# Mutating a nanobody against a DUF1934 protein

The target is a DUF1934 family protein from Erysipelotrichaceae, possibly one domain of it: MTPFIVLKDLTNDEVVYEGEGTIRTQGGLQVIEFGGKDGAFRYSFDDRHCEITSRQEVTVHLNVGLDPVSHGWIDTPYGRIDVETFTKKYEIQNNVVEVAYTLSLHGNEQLFHFKLEIQEKE

The starting binder is a 116-residue nanobody: EVQLVESGGGQVETGGSLRLSCQASGSYSLILVMAWFRQRPGKEREFVATINFSDGSTTYGSSVKGRFTISRDNAKSTVYLQMNSLKPEDTAVYYCYALLYRSSSWGQGTQVTVSS

Predicted structure:
Amino acid sequence: MTPFIVLKDLTNDEVVYEGEGTIRTQGGLQVIEFGGKDGAFRYSFDDRHCEITSRQEVTVHLNVGLDPVSHGWIDTPYGRIDVETFTKKYEIQNNVVEVAYTLSLHGNEQLFHFKLEIQEKE
Amino acid sequence: EVQLVESGGGQVETGGSLRLSCQASGSYSLILVMAWFRQRPGKEREFVATINFSDGSTTYGSSVKGRFTISRDNAKSTVYLQMNSLKPEDTAVYYCYALLYRSSSWGQGTQVTVSS
């Protein structure tokens, strides 16, 4: 079975990815992987915590969840950048994972709000 | 979008010093790294220095290590390149570069000319 994945950026009202992906269970976590030539994404999660990896020009590694303060990092061609995350929303209902968080870096911050939907392919 | 404005270029004698500045302005996301690159006459653009906006750590190209220092103003999105012990081979257009969360940007460049 090949799930159909939709990732939406709710801040910008934009579909970031729409297509096939993979779902597996590993160590009590659900692991969803998807993407193509323009980027790759991995969500590894349970009801309390989600690890997000996204790989495009830079590779972003984030931790979000019910514990609102966490650490992440971004791998760049010029070195690793440590960031702090503050989770505003982490909700899982049925086939939807919704996350909202801020990233902070030396007095600068930006809000991110994503919705990951998993659909069965007919 | 981020706008990068370099300043401080000019002409200097061998052994002299110059300080370049780059100010980031406009509407932009998190800045991750700022850097300096240069393009010497007849050469491809080459890496000079970076500064990590998370912890302030720096890296340098081998030809400038020990002579150039990249730094930032903690209160502003401004980076500097202090260039000491300048040599004729440092003659180049120096470009400011910013890597942001989902984009990157280049400045217009500033000419540095080191005379014999």

The site combines target strands bearing Val60, Ile74, Ile81, Leu103, Gln110 and Phe112 with loops bearing Val58, Thr76, Tyr78 and His106. All three binding loops (CDRs) reach it. Numbering is sequential, not an antibody scheme, and every mutation is in the binder. Structures and mutation effects alike come from computer prediction, not measurement.

## S29D and F53Y

Problem: Ser29 in CDR1 rests against target Gln110, and Phe53 in CDR2 grazes target Leu105 and His106. What do S29D and F53Y do?

Solution: The mutant is predicted to bind better and becomes the current lead. Asp29 and the binder's Leu30 backbone gain hydrogen bonds to target Gln110, a plausible cause, while Tyr53 remains peripheral.

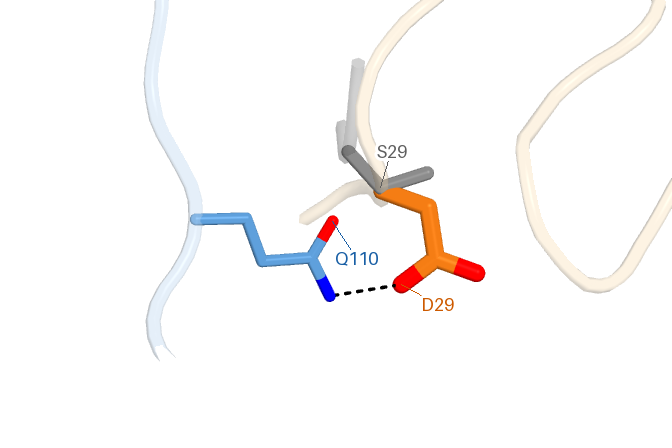
S29D beside target Gln110, with the old side chain gray, the new one orange and the target blue. Each close-up shows one of several predicted models, with close polar atoms joined by dashes; a bond that most other predictions lack is treated as absent in the text.

## V33A and Y53F

Problem: Val33 in CDR1 packs against target Tyr78, and Tyr53 skims target Leu105 and His106. How does V33A with Y53F fare?

Solution: Predicted binding is far worse. Ala33 hardly reaches target Tyr78, while position 53 keeps its light contacts, so lost hydrophobic packing is the likelier cause.

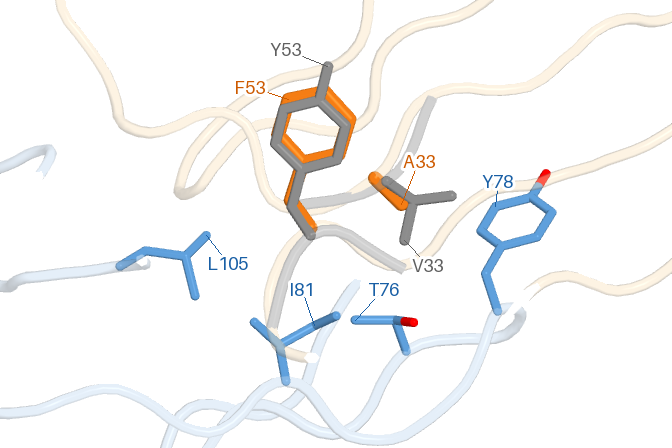
V33A and Y53F with target Tyr78, Ile81 and Leu105.

## D29S and L100S

Problem: Asp29 hydrogen-bonds to target Gln110, while Leu100 in CDR3 has no consistent contact. What if both become serine?

Solution: The pair is predicted to impair binding. Ser29 loses the bond and Ser100 stays clear of the target, suggesting that aspartate better suits the glutamine's amide.

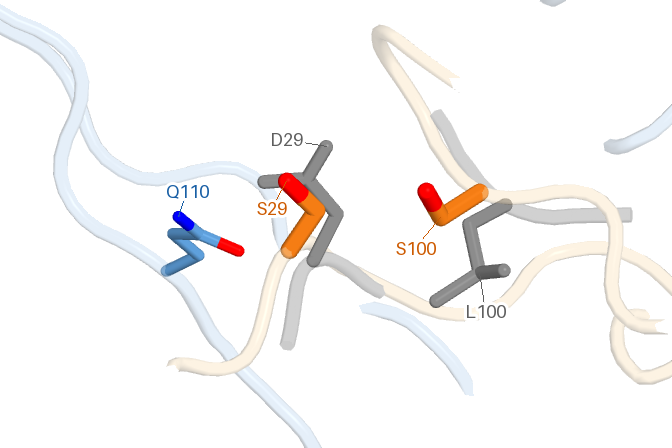
D29S and L100S with target Gln110.

## N52L, Y97S, R102G and S104D

Problem: Asn52 hydrogen-bonds to the target's Arg80 backbone. In CDR3, Tyr97 packs against target Tyr78, Arg102 forms a salt bridge with target Asp9, and Ser104 brushes target Glu57. What follows from mutating all four?

Solution: The mutant is predicted to bind far worse. Leu52 meets target Tyr78 and Gly79, but the hydrogen bond, aromatic packing and salt bridge vanish, and Asp104 makes no lasting contact. Any of these could contribute.

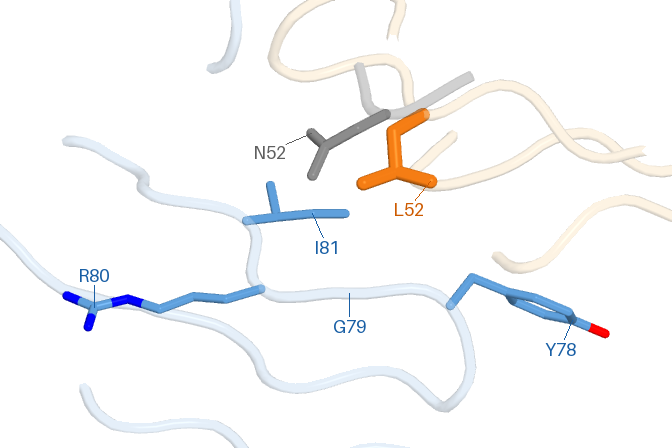
N52L with target Tyr78, Gly79, Arg80 and Ile81.

## L30I, N52S, S54G and Y101I

Problem: Leu30 lies against target Leu103 and Asn108 through Gln110. Asn52 and Ser54 hydrogen-bond to the target's Arg80 and Asp82 backbones, respectively. Tyr101 covers target Val60, Ile74, Leu103 and Phe112. How do these four mutations fare?

Solution: They are predicted to improve binding, and the mutant becomes the current lead. Ile30 adds target Leu105, and Ile101 keeps target Leu103 and Phe112. Both hydrogen bonds go, though Gly54 retains a backbone bond to target His106. A better hydrophobic fit may outweigh the losses, but no mutation is tested alone.

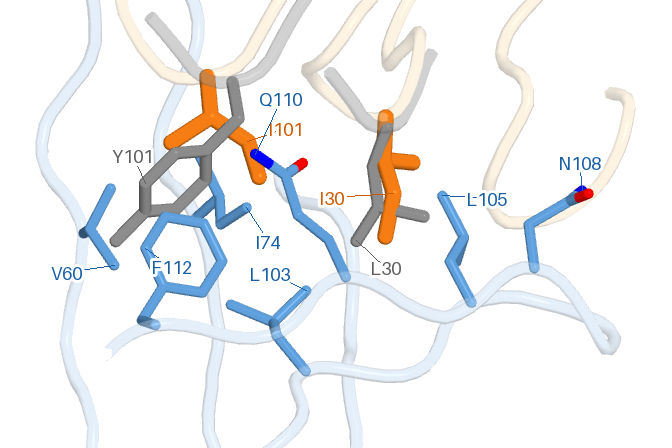
L30I and Y101I with target Leu103, Leu105, Gln110 and Phe112.

## V33W, Y53F, Y97R and S104H

Problem: Val33 and Tyr97 flank target Tyr78, Tyr53 grazes target Leu105 and His106, and Ser104 hydrogen-bonds to target Glu57. What does this combination do?

Solution: Binding is predicted to be far worse. Yet Trp33 spreads across target Thr76, Tyr78, Gly79 and Ile81, and Arg97 and His104 both engage target Glu57. These gains don't explain the result, though crowding around target Tyr78 might.

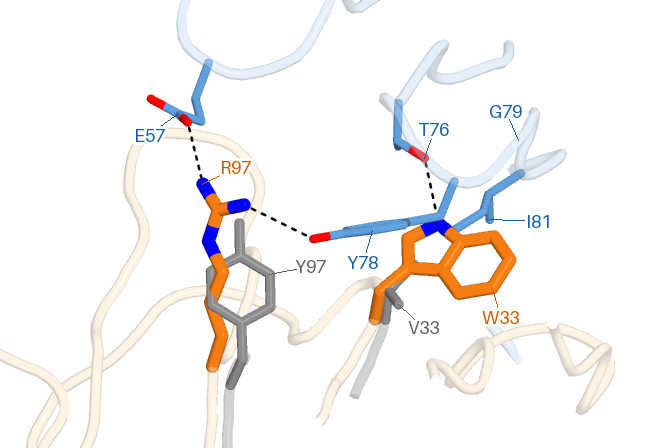
V33W and Y97R with target Glu57, Thr76, Tyr78 and Ile81.

## L99M, I101A, R102L and S103R

Problem: Leu99 nestles among target Glu57, Val58, Thr76 and Tyr78, and Ile101 meets target Leu103 and Phe112. Arg102 pairs with target Asp9, and Ser103 skims target Glu57. How does this CDR3 mutant compare?

Solution: It is predicted to bind far worse. Met99 still packs, but Ala101 only grazes the hydrophobic patch and Leu102 cannot form the salt bridge. CDR1 also loses its bonds to target Gln110, suggesting a wider disturbance.

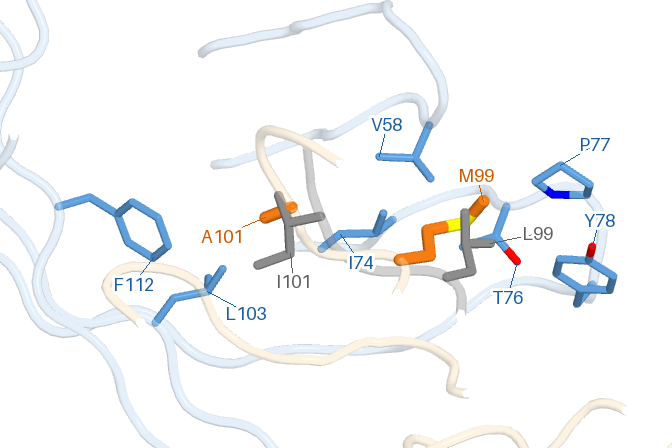
L99M and I101A with target Val58, Tyr78, Leu103 and Phe112.

## L32W and S103K

Problem: Leu32 in CDR1 sits against target Val58, Ile74 and Ile81, while Ser103 brushes target Glu57. What do L32W and S103K do?

Solution: They are predicted to impair binding severely. No reliable bound arrangement emerges, so new contacts cannot be read. Tryptophan may be too bulky here.

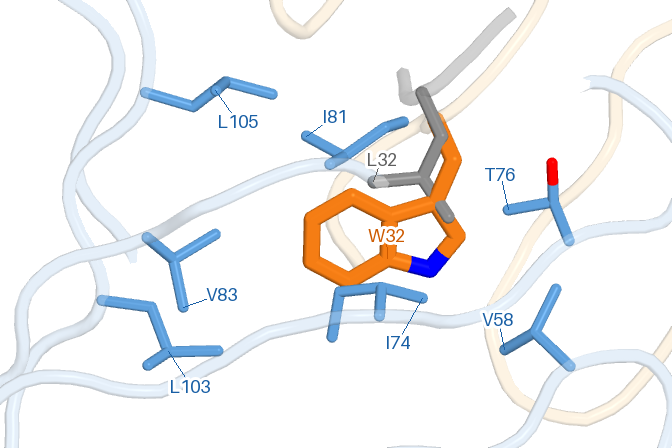
L32W with target Val58, Ile74 and Ile81.

## L99T

Problem: Leu99 packs against target Glu57, Val58, Thr76 and Tyr78. What does threonine alone do?

Solution: L99T is predicted to bind far worse. Shorter and more polar, Thr99 scarcely reaches target Val58 and Tyr78, so this spot probably needs leucine's hydrophobic reach.

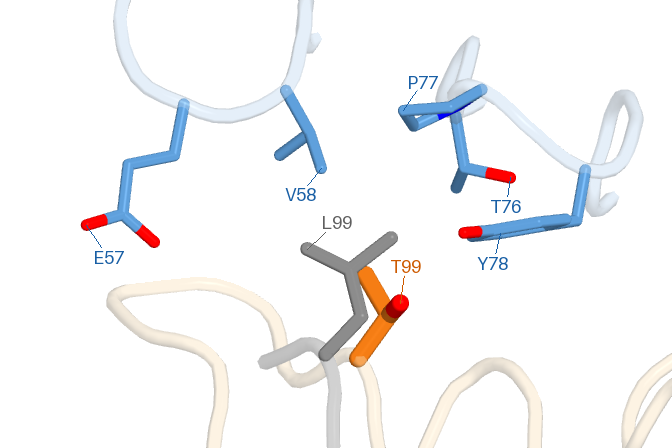
L99T with target Val58, Thr76 and Tyr78.

## S52R, Y53R, L100M and I101V

Problem: Ser52, Tyr53 and Leu100 lightly touch target Ile81, His106 and Val58, respectively, while Ile101 packs against target Leu103 and Phe112. What happens when all four change?

Solution: The prediction is for far worse binding, with no dependable placement on the target. Two bulky, charged arginines may fit poorly, but the cause cannot be isolated.

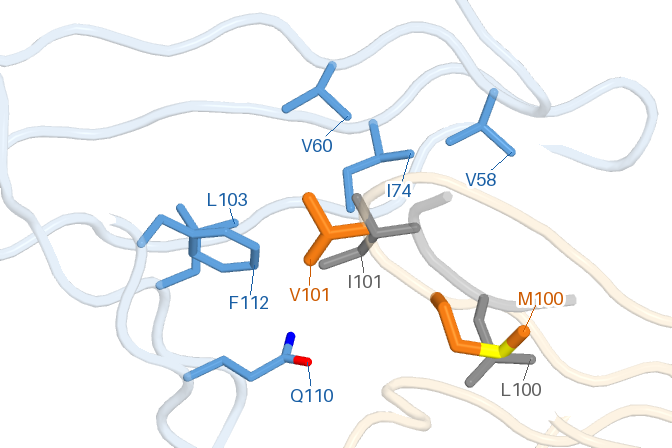
L100M and I101V with target Val58, Leu103 and Phe112.

## S52F

Problem: Ser52 just reaches target Ile81. How does phenylalanine compare?

Solution: S52F is predicted to impair binding greatly, although its ring packs against target Tyr78, Gly79 and Ile81. Leucine and arginine here also appear in poorer mutants, suggesting little room for bulk.

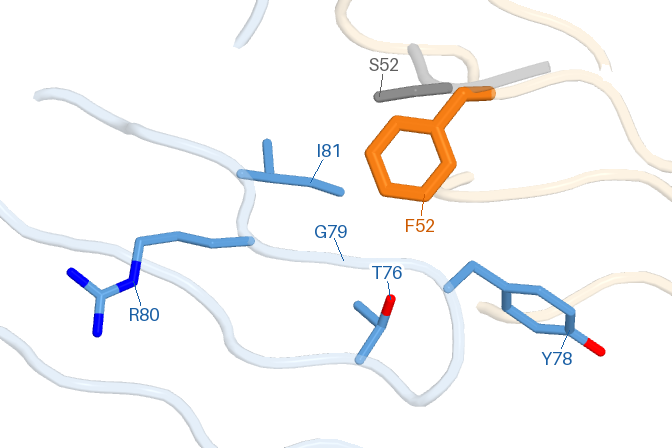
S52F with target Tyr78, Gly79 and Ile81.

## L32F and I101T

Problem: Leu32 contacts target Val58, Ile74 and Ile81, and Ile101 contacts target Leu103 and Phe112. What do L32F and I101T do?

Solution: The mutant is predicted to bind far worse. Phe32 adds target Leu105, but Thr101 trades hydrophobic packing for a backbone bond to target Glu57, and Asp29 leaves target Gln110. The loops may have shifted unfavorably.

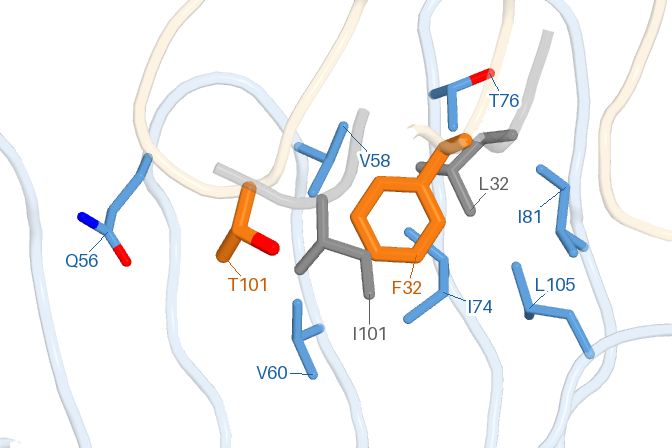
L32F and I101T with target Val58, Ile74, Ile81 and Leu105.

## Y53N and G54N

Problem: Tyr53 skims target Leu105 and His106, and Gly54's backbone bonds to that histidine. What if both become asparagine?

Solution: Predicted binding is worse. The bond survives and Asn54 adds packing against target Ile81, so contacts offer little explanation. Glycine's backbone freedom may matter.

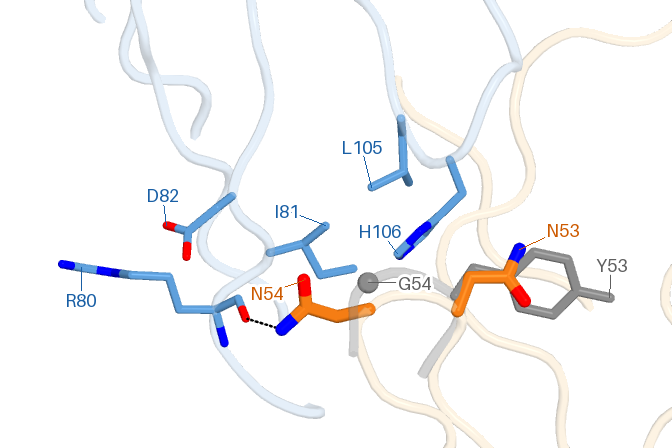
Y53N and G54N with target Ile81, Leu105 and His106.

## I30L and L32F

Problem: Ile30's partners include target Leu103, Leu105 and Gln110, while Leu32's are target Val58, Ile74 and Ile81. How does I30L with L32F fare?

Solution: The pair is predicted to impair binding. Leu30 gives up target Leu105, which Phe32 picks up while losing target Val58. The original aliphatic pair probably fits more closely.

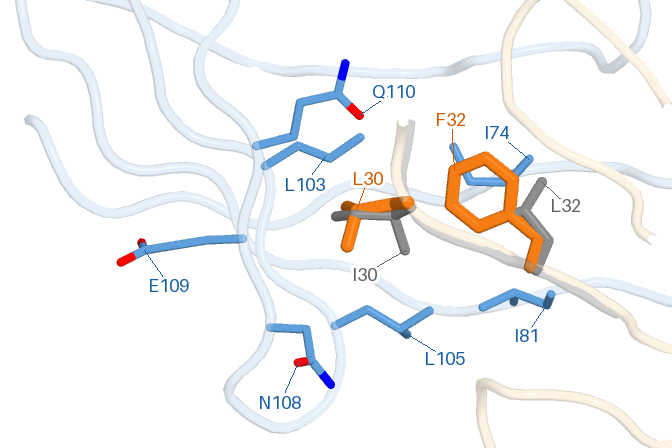
I30L and L32F with target Ile74, Ile81, Leu103 and Leu105.

## L32Y

Problem: Leu32 rests on target Val58, Ile74 and Ile81. What does tyrosine alone do?

Solution: L32Y is predicted to bind far worse and yields no trustworthy complex. Every mutant with an aromatic residue here fares worse, suggesting that rings are too large.

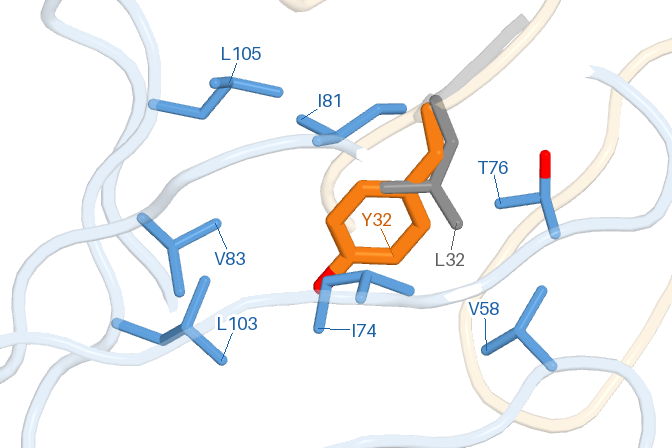
L32Y with target Val58, Ile74 and Ile81.

## Y28A

Problem: Tyr28 in CDR1 makes no consistent target contact. What does alanine do?

Solution: Y28A is predicted to improve binding and becomes the current lead. Ala28 only grazes target Glu109, while Ile101 shifts from target Leu103 to Ile74. The contacts give no clear reason, though CDR1 may settle more easily without the ring.

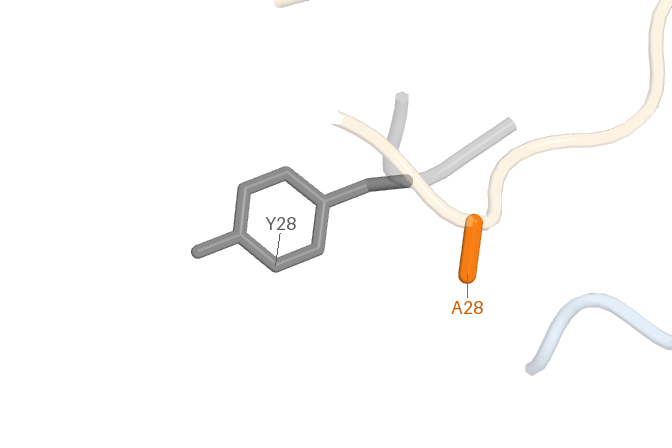
Y28A, with the old binder overlaid on the new pose and no target residue near enough to draw.

## The resulting design

The best design carries Y28A, S29D, L30I, N52S, F53Y, S54G and Y101I. It has a confidently modelled interface and is predicted to bind far better than the start.

Its sequence is: EVQLVESGGGQVETGGSLRLSCQASGSADIILVMAWFRQRPGKEREFVATISYGDGSTTYGSSVKGRFTISRDNAKSTVYLQMNSLKPEDTAVYYCYALLIRSSSWGQGTQVTVSS

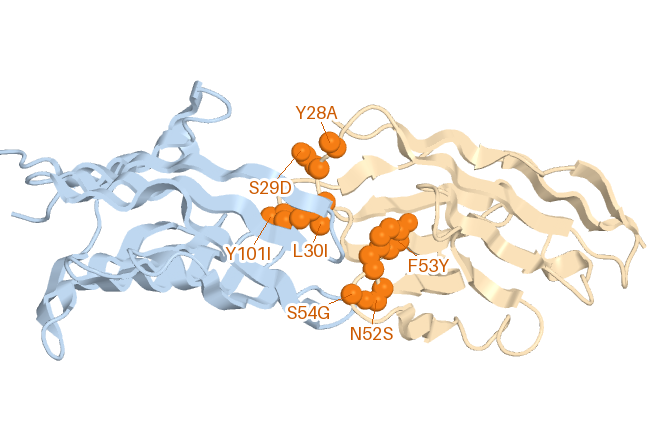
The final complex, with the target pale blue, the binder pale orange and mutated side chains as orange spheres.

## What the target wants

The predictions favor a core of medium-sized aliphatic side chains. Binder Ile30 covers target Leu103 and Leu105, Leu32 meets target Ile74 and Ile81, and Ile101 meets target Ile74 and Phe112. Binder Val33, Thr50, Tyr97 and Leu99 surround target Tyr78, with Leu99 also reaching target Val58 and Thr76.

The favored polar contacts join binder Asp29 and the Ile30 backbone to target Gln110, the Gly54 backbone to target His106, Arg102 to target Asp9, and Tyr97 and Ser104 to target Glu57.

The predictions also favor small residues at binder positions 28 and 52. They argue against aromatics at 32, shortening 99 and, less certainly because other mutations came along, resizing 33 or shrinking 101 below isoleucine. Added contacts alone are a poor guide to predicted binding.